The starting design is an antibody Fv modelled against large ribosomal subunit protein eL18 from Methanocaldococcus jannaschii. All structures and binding effects here are computed predictions, not experimental findings.

Target: MAKKITATNPRLVKLIEILKQESYKNQAKIWKDIARRLAKPRRRRAEVNLSKINRYTKEGDVVLVPGKVLGAGKLEHKVVVAAFAFSETAKKLIKEAGGEAITIEELIKRNPKGSNVKIMA

Starting design: VH: EVQLVQSGAEVKKPGASVKVSCKASGYEFLDYAIHWVRQAPGQGLEWIGGIIPVSGKTKYRQKFQGRVTMTADTSTSTVYMELSSLRSEDTAVYYCAREKLVFVPRGTIAVFDVWGQGTLVTVSS VL: DVQVTQSPSSLSASVGDRVTITCRSSQSLIDSNGNNALSWYLHKPGKAPQLLIYEASNRASGVPDRFSGSGSGTDFTLTISSLQPEDFATYYCMQNRYSPITFGQGTKVEIK

Computed backbone of the complex, before any changes:
Amino acid sequence: MAKKITATNPRLVKLIEILKQESYKNQAKIWKDIARRLAKPRRRRAEVNLSKINRYTKEGDVVLVPGKVLGAGKLEHKVVVAAFAFSETAKKLIKEAGGEAITIEELIKRNPKGSNVKIMA
Amino acid sequence: EVQLVQSGAEVKKPGASVKVSCKASGYEFLDYAIHWVRQAPGQGLEWIGGIIPVSGKTKYRQKFQGRVTMTADTSTSTVYMELSSLRSEDTAVYYCAREKLVFVPRGTIAVFDVWGQGTLVTVSS
Amino acid sequence: DVQVTQSPSSLSASVGDRVTITCRSSQSLIDSNGNNALSWYLHKPGKAPQLLIYEASNRASGVPDRFSGSGSGTDFTLTISSLQPEDFATYYCMQNRYSPITFGQGTKVEIK
Repeated sequence: MAKKITATNPRLVKLIEILKQESYKNQAKIWKDIARRLAKPRRRRAEVNLSKINRYTKEGDVVLVPGKVLGAGKLEHKVVVAAFAFSETAKKLIKEAGGEAITIEELIKRNPKGSNVKIMA
Repeated sequence: EVQLVQSGAEVKKPGASVKVSCKASGYEFLDYAIHWVRQAPGQGLEWIGGIIPVSGKTKYRQKFQGRVTMTADTSTSTVYMELSSLRSEDTAVYYCAREKLVFVPRGTIAVFDVWGQGTLVTVSS
Repeated sequence: DVQVTQSPSSLSASVGDRVTITCRSSQSLIDSNGNNALSWYLHKPGKAPQLLIYEASNRASGVPDRFSGSGSGTDFTLTISSLQPEDFATYYCMQNRYSPITFGQGTKVEIK
């Protein structure tokens, strides 16, 4: 099969470019790492359930998922979760725990250095 | 502009109930918790409790447990605080405040970043 | 309940003076991430309270440089480096490490 299907999600392509630019601008290697992870084929991108987030985080943590957050399981404490995509169930459950579901772009805006961000894949 | 606008002053007799409203605008109402804080004359600030509007989940300071009820009406972006069995010592200005998770280098910290203008509740015989 | 005690309860100072207010907690306010869950609020009569300082030392948006916070654990300080006429207010520290949320009793700053 030739590589004639080259269409990539335009939102994702733009995000990868933003991450590369912000990594250089802020001298923050985390954004370059996230750009690399998001550039993987879809089958290799992170898909993380709330149960995993609940198990490995505590109140006040900031989590970055380089992929999609899914709504399976419980979330029992306040966390800020940044990801490329969320299921509607995941967004609801994060808010119900008192936390926040945000875009990766918003995370960069709020924390340009990416300090103490837990990457979860 | 983010705003919290509260209902007007109330005068009540001992034993009555009061219900104070706090209408939110300029932000996504379901994304932030709302707290209530009061100040009696000559006294400091006292936390009463809070509510998560998207779920209706509440937490009350123990001394108000059984007398306070907080509710949220998502269709009007309004939080209510009802205080029953009023006593003269409940005379105070009641404030609603929005809880925001602010970023710090090591995670987040919750603060009260936006406050309502206050509602005077006077309890007198 | 975690007690938070301010000192002094009131003070009177002239424009241009350096003012220091202390806040002492009955328990450490350092959370599991190492952050101090201590904030400072300004409250003027007839107005809503206003956030000044969060996480012990960070100024909120729009707060003038003359306000600074310091301290960690149990002992915290709010400093006004050069008191201005508009700084007449009552100042509160607040802890949010433990439920219930508690405030200091307040420090009233009066301008001579």

Residues are numbered sequentially along each chain. In heavy-chain CDR-H3, F103 rests against target V62, V80, L107, R110 and N111, while L101 meets target V80. Heavy-chain P105 and T108 hydrogen-bond through their backbones to target N116 and G60, respectively.

Salt bridges join heavy-chain D31 to target K95 and heavy-chain E99 to target K78. Heavy-chain V54 and S55 lie against target E96, and light-chain S32 and N33 meet the target loop around K58. This design is the first baseline, and each mutant is built on the best design so far.

## Light-chain S32Q

Does light-chain S32Q leave binding better or worse than the baseline? Neither; predicted binding is about equal, and the baseline stays. Serine and glutamine both lie against target K58, so the longer CDR-L1 side chain appears to add little.

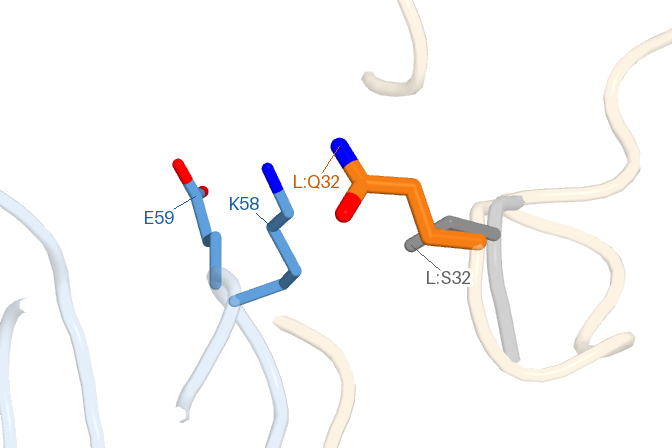
Light-chain S32Q with target K58 and E59, showing the old side chain in gray, the new in orange and target residues in blue. Only one of the repeated predictions is pictured each time, with dashes for its possible hydrogen bonds; the text counts only contacts that most of the models share.

## Heavy-chain S55N and R106N

Can heavy-chain S55N with R106N be regarded as beneficial? No, the pair is inconsequential in the model and is not kept. N55 adds a hydrogen bond to the backbone of target E96, and N106 bonds to target N116, which arginine only grazes. These bonds may merely repay the cost of shedding water.

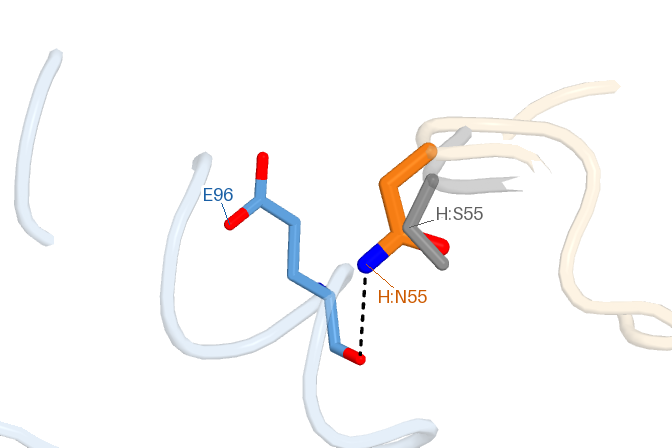
Heavy-chain S55N with target E96.

## Heavy-chain G107S

Would you keep the heavy-chain G107S mutant or drop it? Drop it; predicted binding suffers greatly. Glycine skims target G60 and V62, and the mutant has no reliable placement. CDR-H3 may need glycine's small size or backbone freedom here.

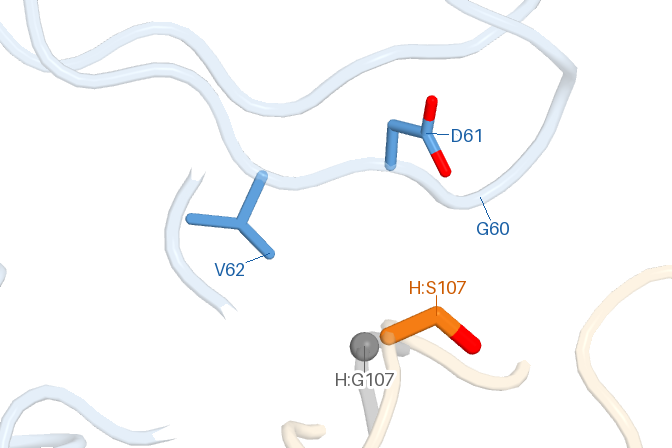
Heavy-chain G107S with target G60, D61 and V62.

## Heavy-chain F103W, light-chain D31S and S99E

Does heavy-chain F103W with light-chain D31S and S99E make a better or worse binder? Neither; the prediction stays comparable, and the baseline stands. Tryptophan occupies phenylalanine's largely hydrophobic patch, trading target N111 for I102. Neither light-chain position steadily touches the target before or after, though light-chain N33 loses its hydrogen bond to target D61.

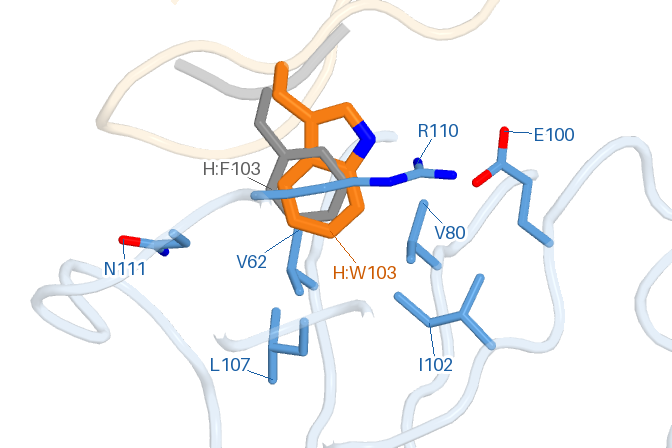
Heavy-chain F103W with target V62, V80, I102, L107 and R110.

## Heavy-chain D31W, F103W and P105F

Do heavy-chain D31W, F103W and P105F undermine what the baseline does well? Yes, predicted binding falls sharply, and the mutant is dropped. No dependable pose emerges. Losing the salt bridge to target K95 or adding bulk near target N116 could matter, but no single replacement can be blamed.

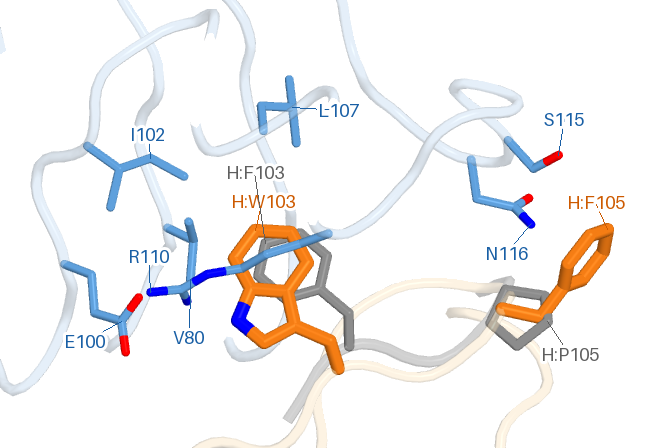
Heavy-chain F103W and P105F with target V80, L107, R110 and N116.

## Heavy-chain F103M

Is binding better or worse with heavy-chain F103M? Neither; it is computed to be about equal, so phenylalanine stays. Methionine keeps the patch except target V80, which heavy-chain T108 now meets, while heavy-chain L101 reaches target K78. A flexible hydrophobic chain apparently can stand in for the ring.

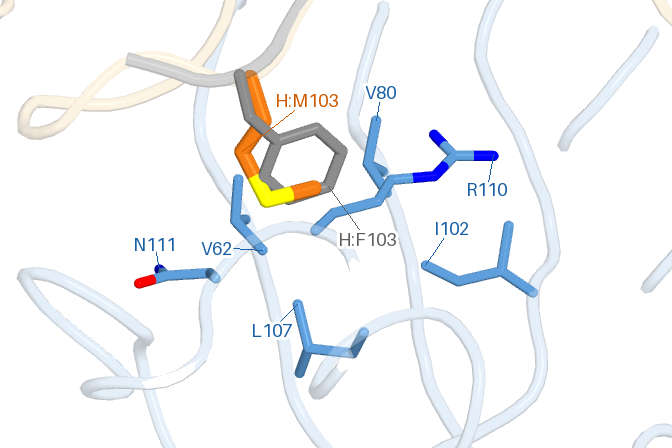
Heavy-chain F103M with target V62, V80, L107, R110 and N111.

## Heavy-chain V54I, P105G and T108V

Can heavy-chain V54I, P105G and T108V be considered beneficial? Yes, predicted binding improves slightly, making this the baseline. I54 reaches target K92 as well as K95 and E96. V108 keeps the backbone bond to target G60 and settles against G60 and V80. G105 loses proline's backbone bond and only brushes target S115 and N116. Extra nonpolar contact may explain the gain, though the replacements are not tested separately.

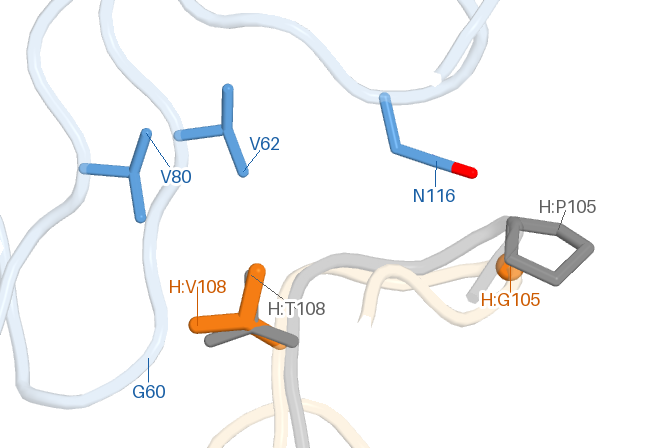
Heavy-chain T108V and P105G with target G60, V62, V80 and N116.

## Heavy-chain D31Y and I52Q

Would you keep or drop heavy-chain D31Y with I52Q? Drop it; modelled binding is far worse. Tyrosine touches target K95 but cannot form aspartate's salt bridge. Glutamine only grazes target E96, A97 and G98, whereas isoleucine rests against E96. Heavy-chain I54 and S55 also lose contact with target K95 and E96, respectively, suggesting a looser hold on this helix.

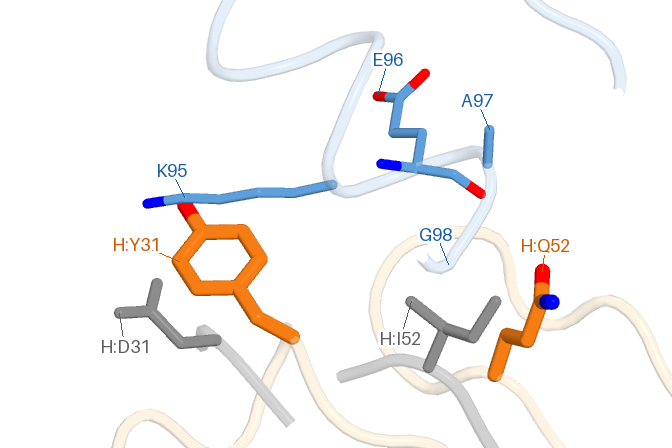
Heavy-chain I52Q and D31Y with target K95, E96, A97 and G98.

## Light-chain S99Y

Would you judge the light-chain S99Y mutant a better or worse binder? Neither; it is predicted to be comparable and is not adopted. This CDR-L3 serine has no steady target contact, and tyrosine scarcely reaches target K78. Heavy-chain I52 and L101 slip away from target E96 and G99, respectively, at no evident cost.

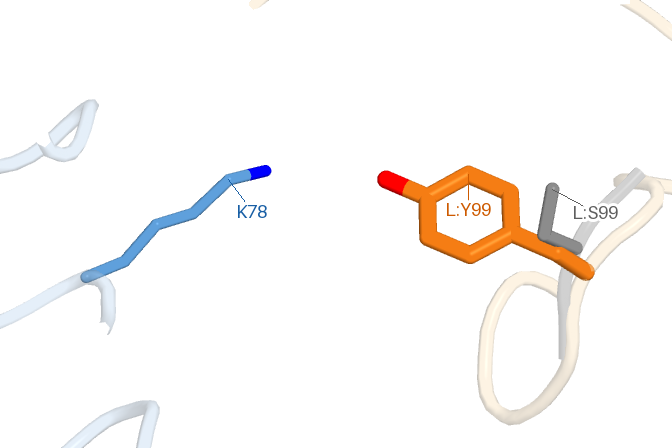
Light-chain S99Y with target K78.

## Heavy-chain L30E and L101R

Do heavy-chain L30E and L101R undermine the baseline? Yes, expected binding drops steeply, and both leucines stay. L30 lightly touches target K95 and L101 lies against target G99, but the mutant cannot be placed with confidence. Arginine may be unwelcome near the positive target K78, although its effect is not isolated.

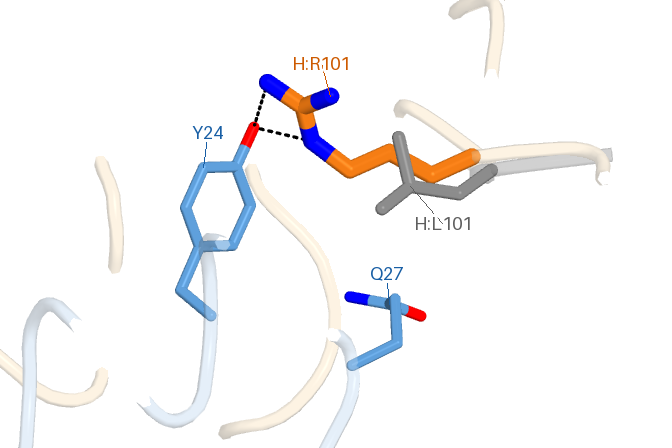
Heavy-chain L101R with target Y24 and Q27, the baseline overlaid on the mutant's pose.

## Heavy-chain I52A and I109V

Do heavy-chain I52A and I109V leave binding better or worse? Slightly better in the model, and both enter the baseline. Alanine still meets target E96, which gains a hydrogen bond from heavy-chain S55 and contact with heavy-chain K57. Position 109 has no steady target contact either way. A smaller residue 52 may let CDR-H2 settle closer, but the credit belongs to the pair.

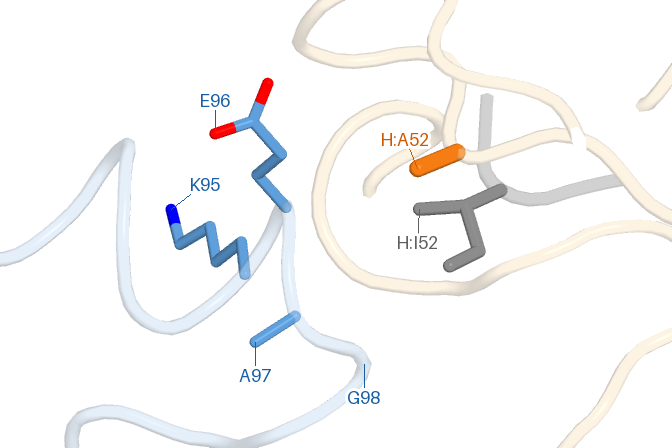
Heavy-chain I52A with target K95, E96, A97 and G98.

## Heavy-chain L101Q and F103E

Can heavy-chain L101Q with F103E be regarded as beneficial? No, the pair is predicted to be highly detrimental and is discarded. Leucine normally meets target G99 and phenylalanine covers the target's V62 patch, while the mutant finds no trustworthy pose. Burying glutamate among hydrophobic residues is plausibly costly, and glutamine may contribute too.

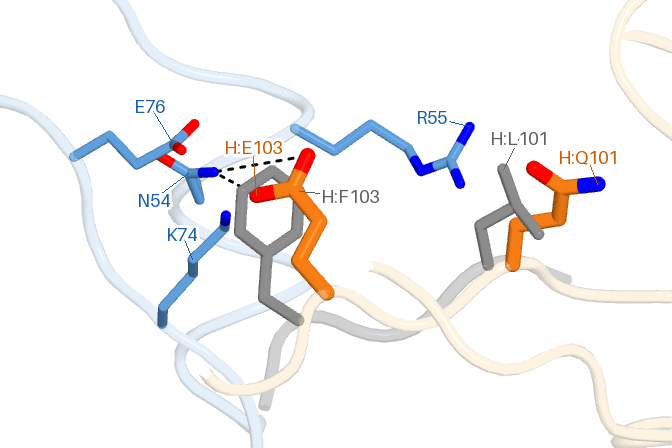
Heavy-chain F103E and L101Q with target N54, R55, K74 and E76, the baseline overlaid on the mutant's pose.

## Heavy-chain A33I

Would you keep heavy-chain A33I or drop it? Keep it; predicted binding improves greatly, and it becomes the baseline. This CDR-H1 alanine has no steady target contact, whereas isoleucine reaches target G98. Glycine leaves its backbone accessible, so the larger hydrophobic side chain probably fills a gap there.

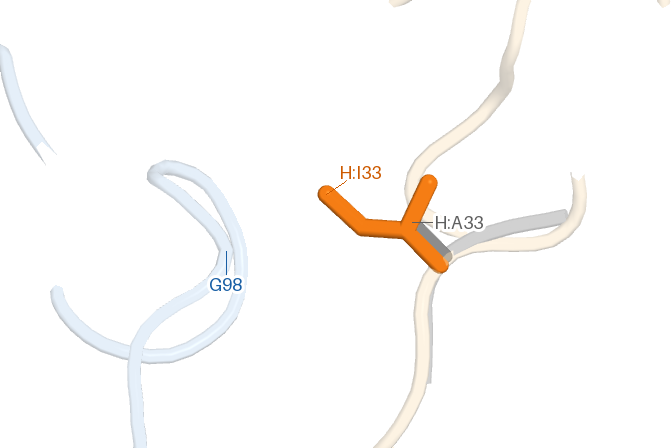
Heavy-chain A33I with target G98.

## Heavy-chain F103I

Does heavy-chain F103I make a better or worse binder? A worse one, by prediction, so phenylalanine stays. Isoleucine retains target V62, R110 and N111 but loses V80 and L107, and heavy-chain A52 and K57 leave target E96. New contacts, including heavy-chain L101 with target V80 and R110, apparently do not compensate. Since methionine is tolerated, reach and shape seem to matter alongside hydrophobicity.

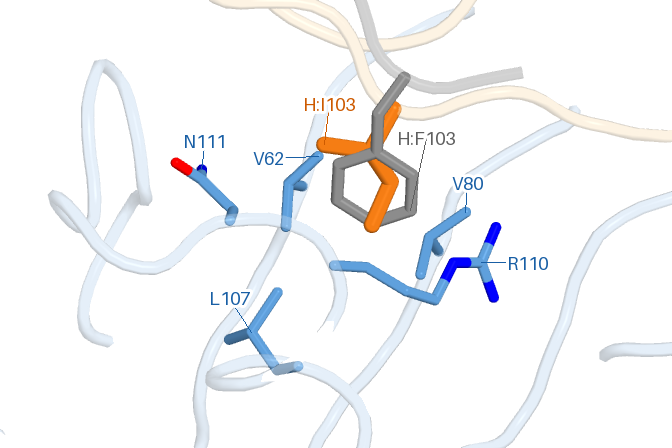
Heavy-chain F103I with target V62, V80, L107, R110 and N111.

## Heavy-chain L101S and F103Y, light-chain N33I

Do heavy-chain L101S and F103Y with light-chain N33I undermine the baseline? Yes, computed binding is far worse, and the mutant is dropped. S101 trades contact with target G99 and E100 for a hydrogen bond to K78. Y103 retains only target V62 and R110. Light-chain I33 touches target K58 and G60 but loses asparagine's hydrogen bonds to G60 and D61. Any of these losses could contribute.

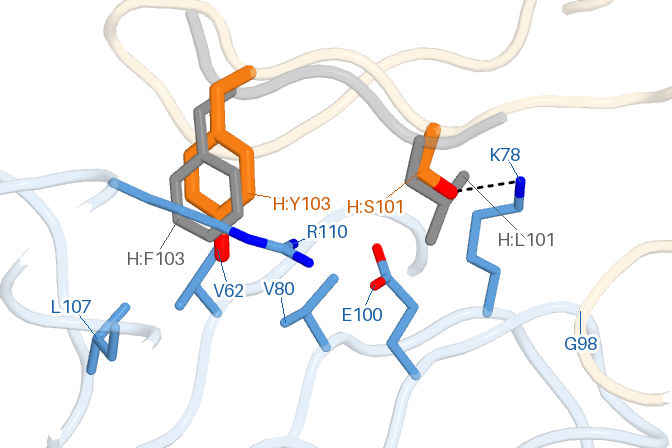
Heavy-chain F103Y and L101S with target V62, K78, V80, E100 and R110.

## The final design and what the predictions favor

The best design carries heavy-chain A33I, I52A, V54I, P105G, T108V and I109V. It is predicted to bind far better than the start, with a confidently modelled interface.

Final design: VH: EVQLVQSGAEVKKPGASVKVSCKASGYEFLDYIIHWVRQAPGQGLEWIGGIAPISGKTKYRQKFQGRVTMTADTSTSTVYMELSSLRSEDTAVYYCAREKLVFVGRGVVAVFDVWGQGTLVTVSS VL: DVQVTQSPSSLSASVGDRVTITCRSSQSLIDSNGNNALSWYLHKPGKAPQLLIYEASNRASGVPDRFSGSGSGTDFTLTISSLQPEDFATYYCMQNRYSPITFGQGTKVEIK

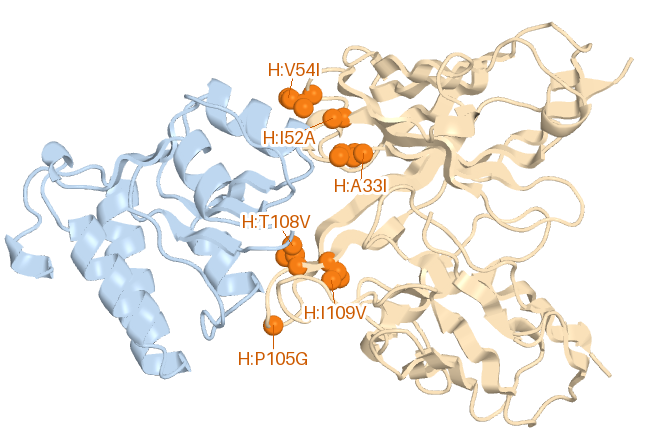
The final complex, with the target pale blue, the binder pale orange and side chains that differ from the start as orange spheres.

The predictions favor hydrophobic side chains that reach their target surfaces. The clearest gain is heavy-chain isoleucine 33 against target G98. At heavy-chain 103, phenylalanine or methionine suits the patch around target V62 and L107, and tryptophan is tolerated in one combination. Heavy-chain L101 against target G99 and E100 appears worth keeping, although it is never replaced alone. Heavy-chain A52 and I54 along the target's E96 helix, and heavy-chain V108 beside target V80, have modest support from combined replacements.

Polar partners complete the modelled interface. Acidic heavy-chain D31 and E99 face target K95 and K78, heavy-chain S55 bonds to target E96, and light-chain N33 bonds to target G60 and D61. The heavy-chain backbone holds target G60 through V108 and, in the final design, target N116 through G105.

The predictions argue against serine in place of heavy-chain G107 and against isoleucine at heavy-chain 103. With less certainty, they disfavor polar or charged residues at heavy-chain 101 and 103, and aromatics in place of heavy-chain D31. An added hydrogen bond alone is no assurance of better predicted binding.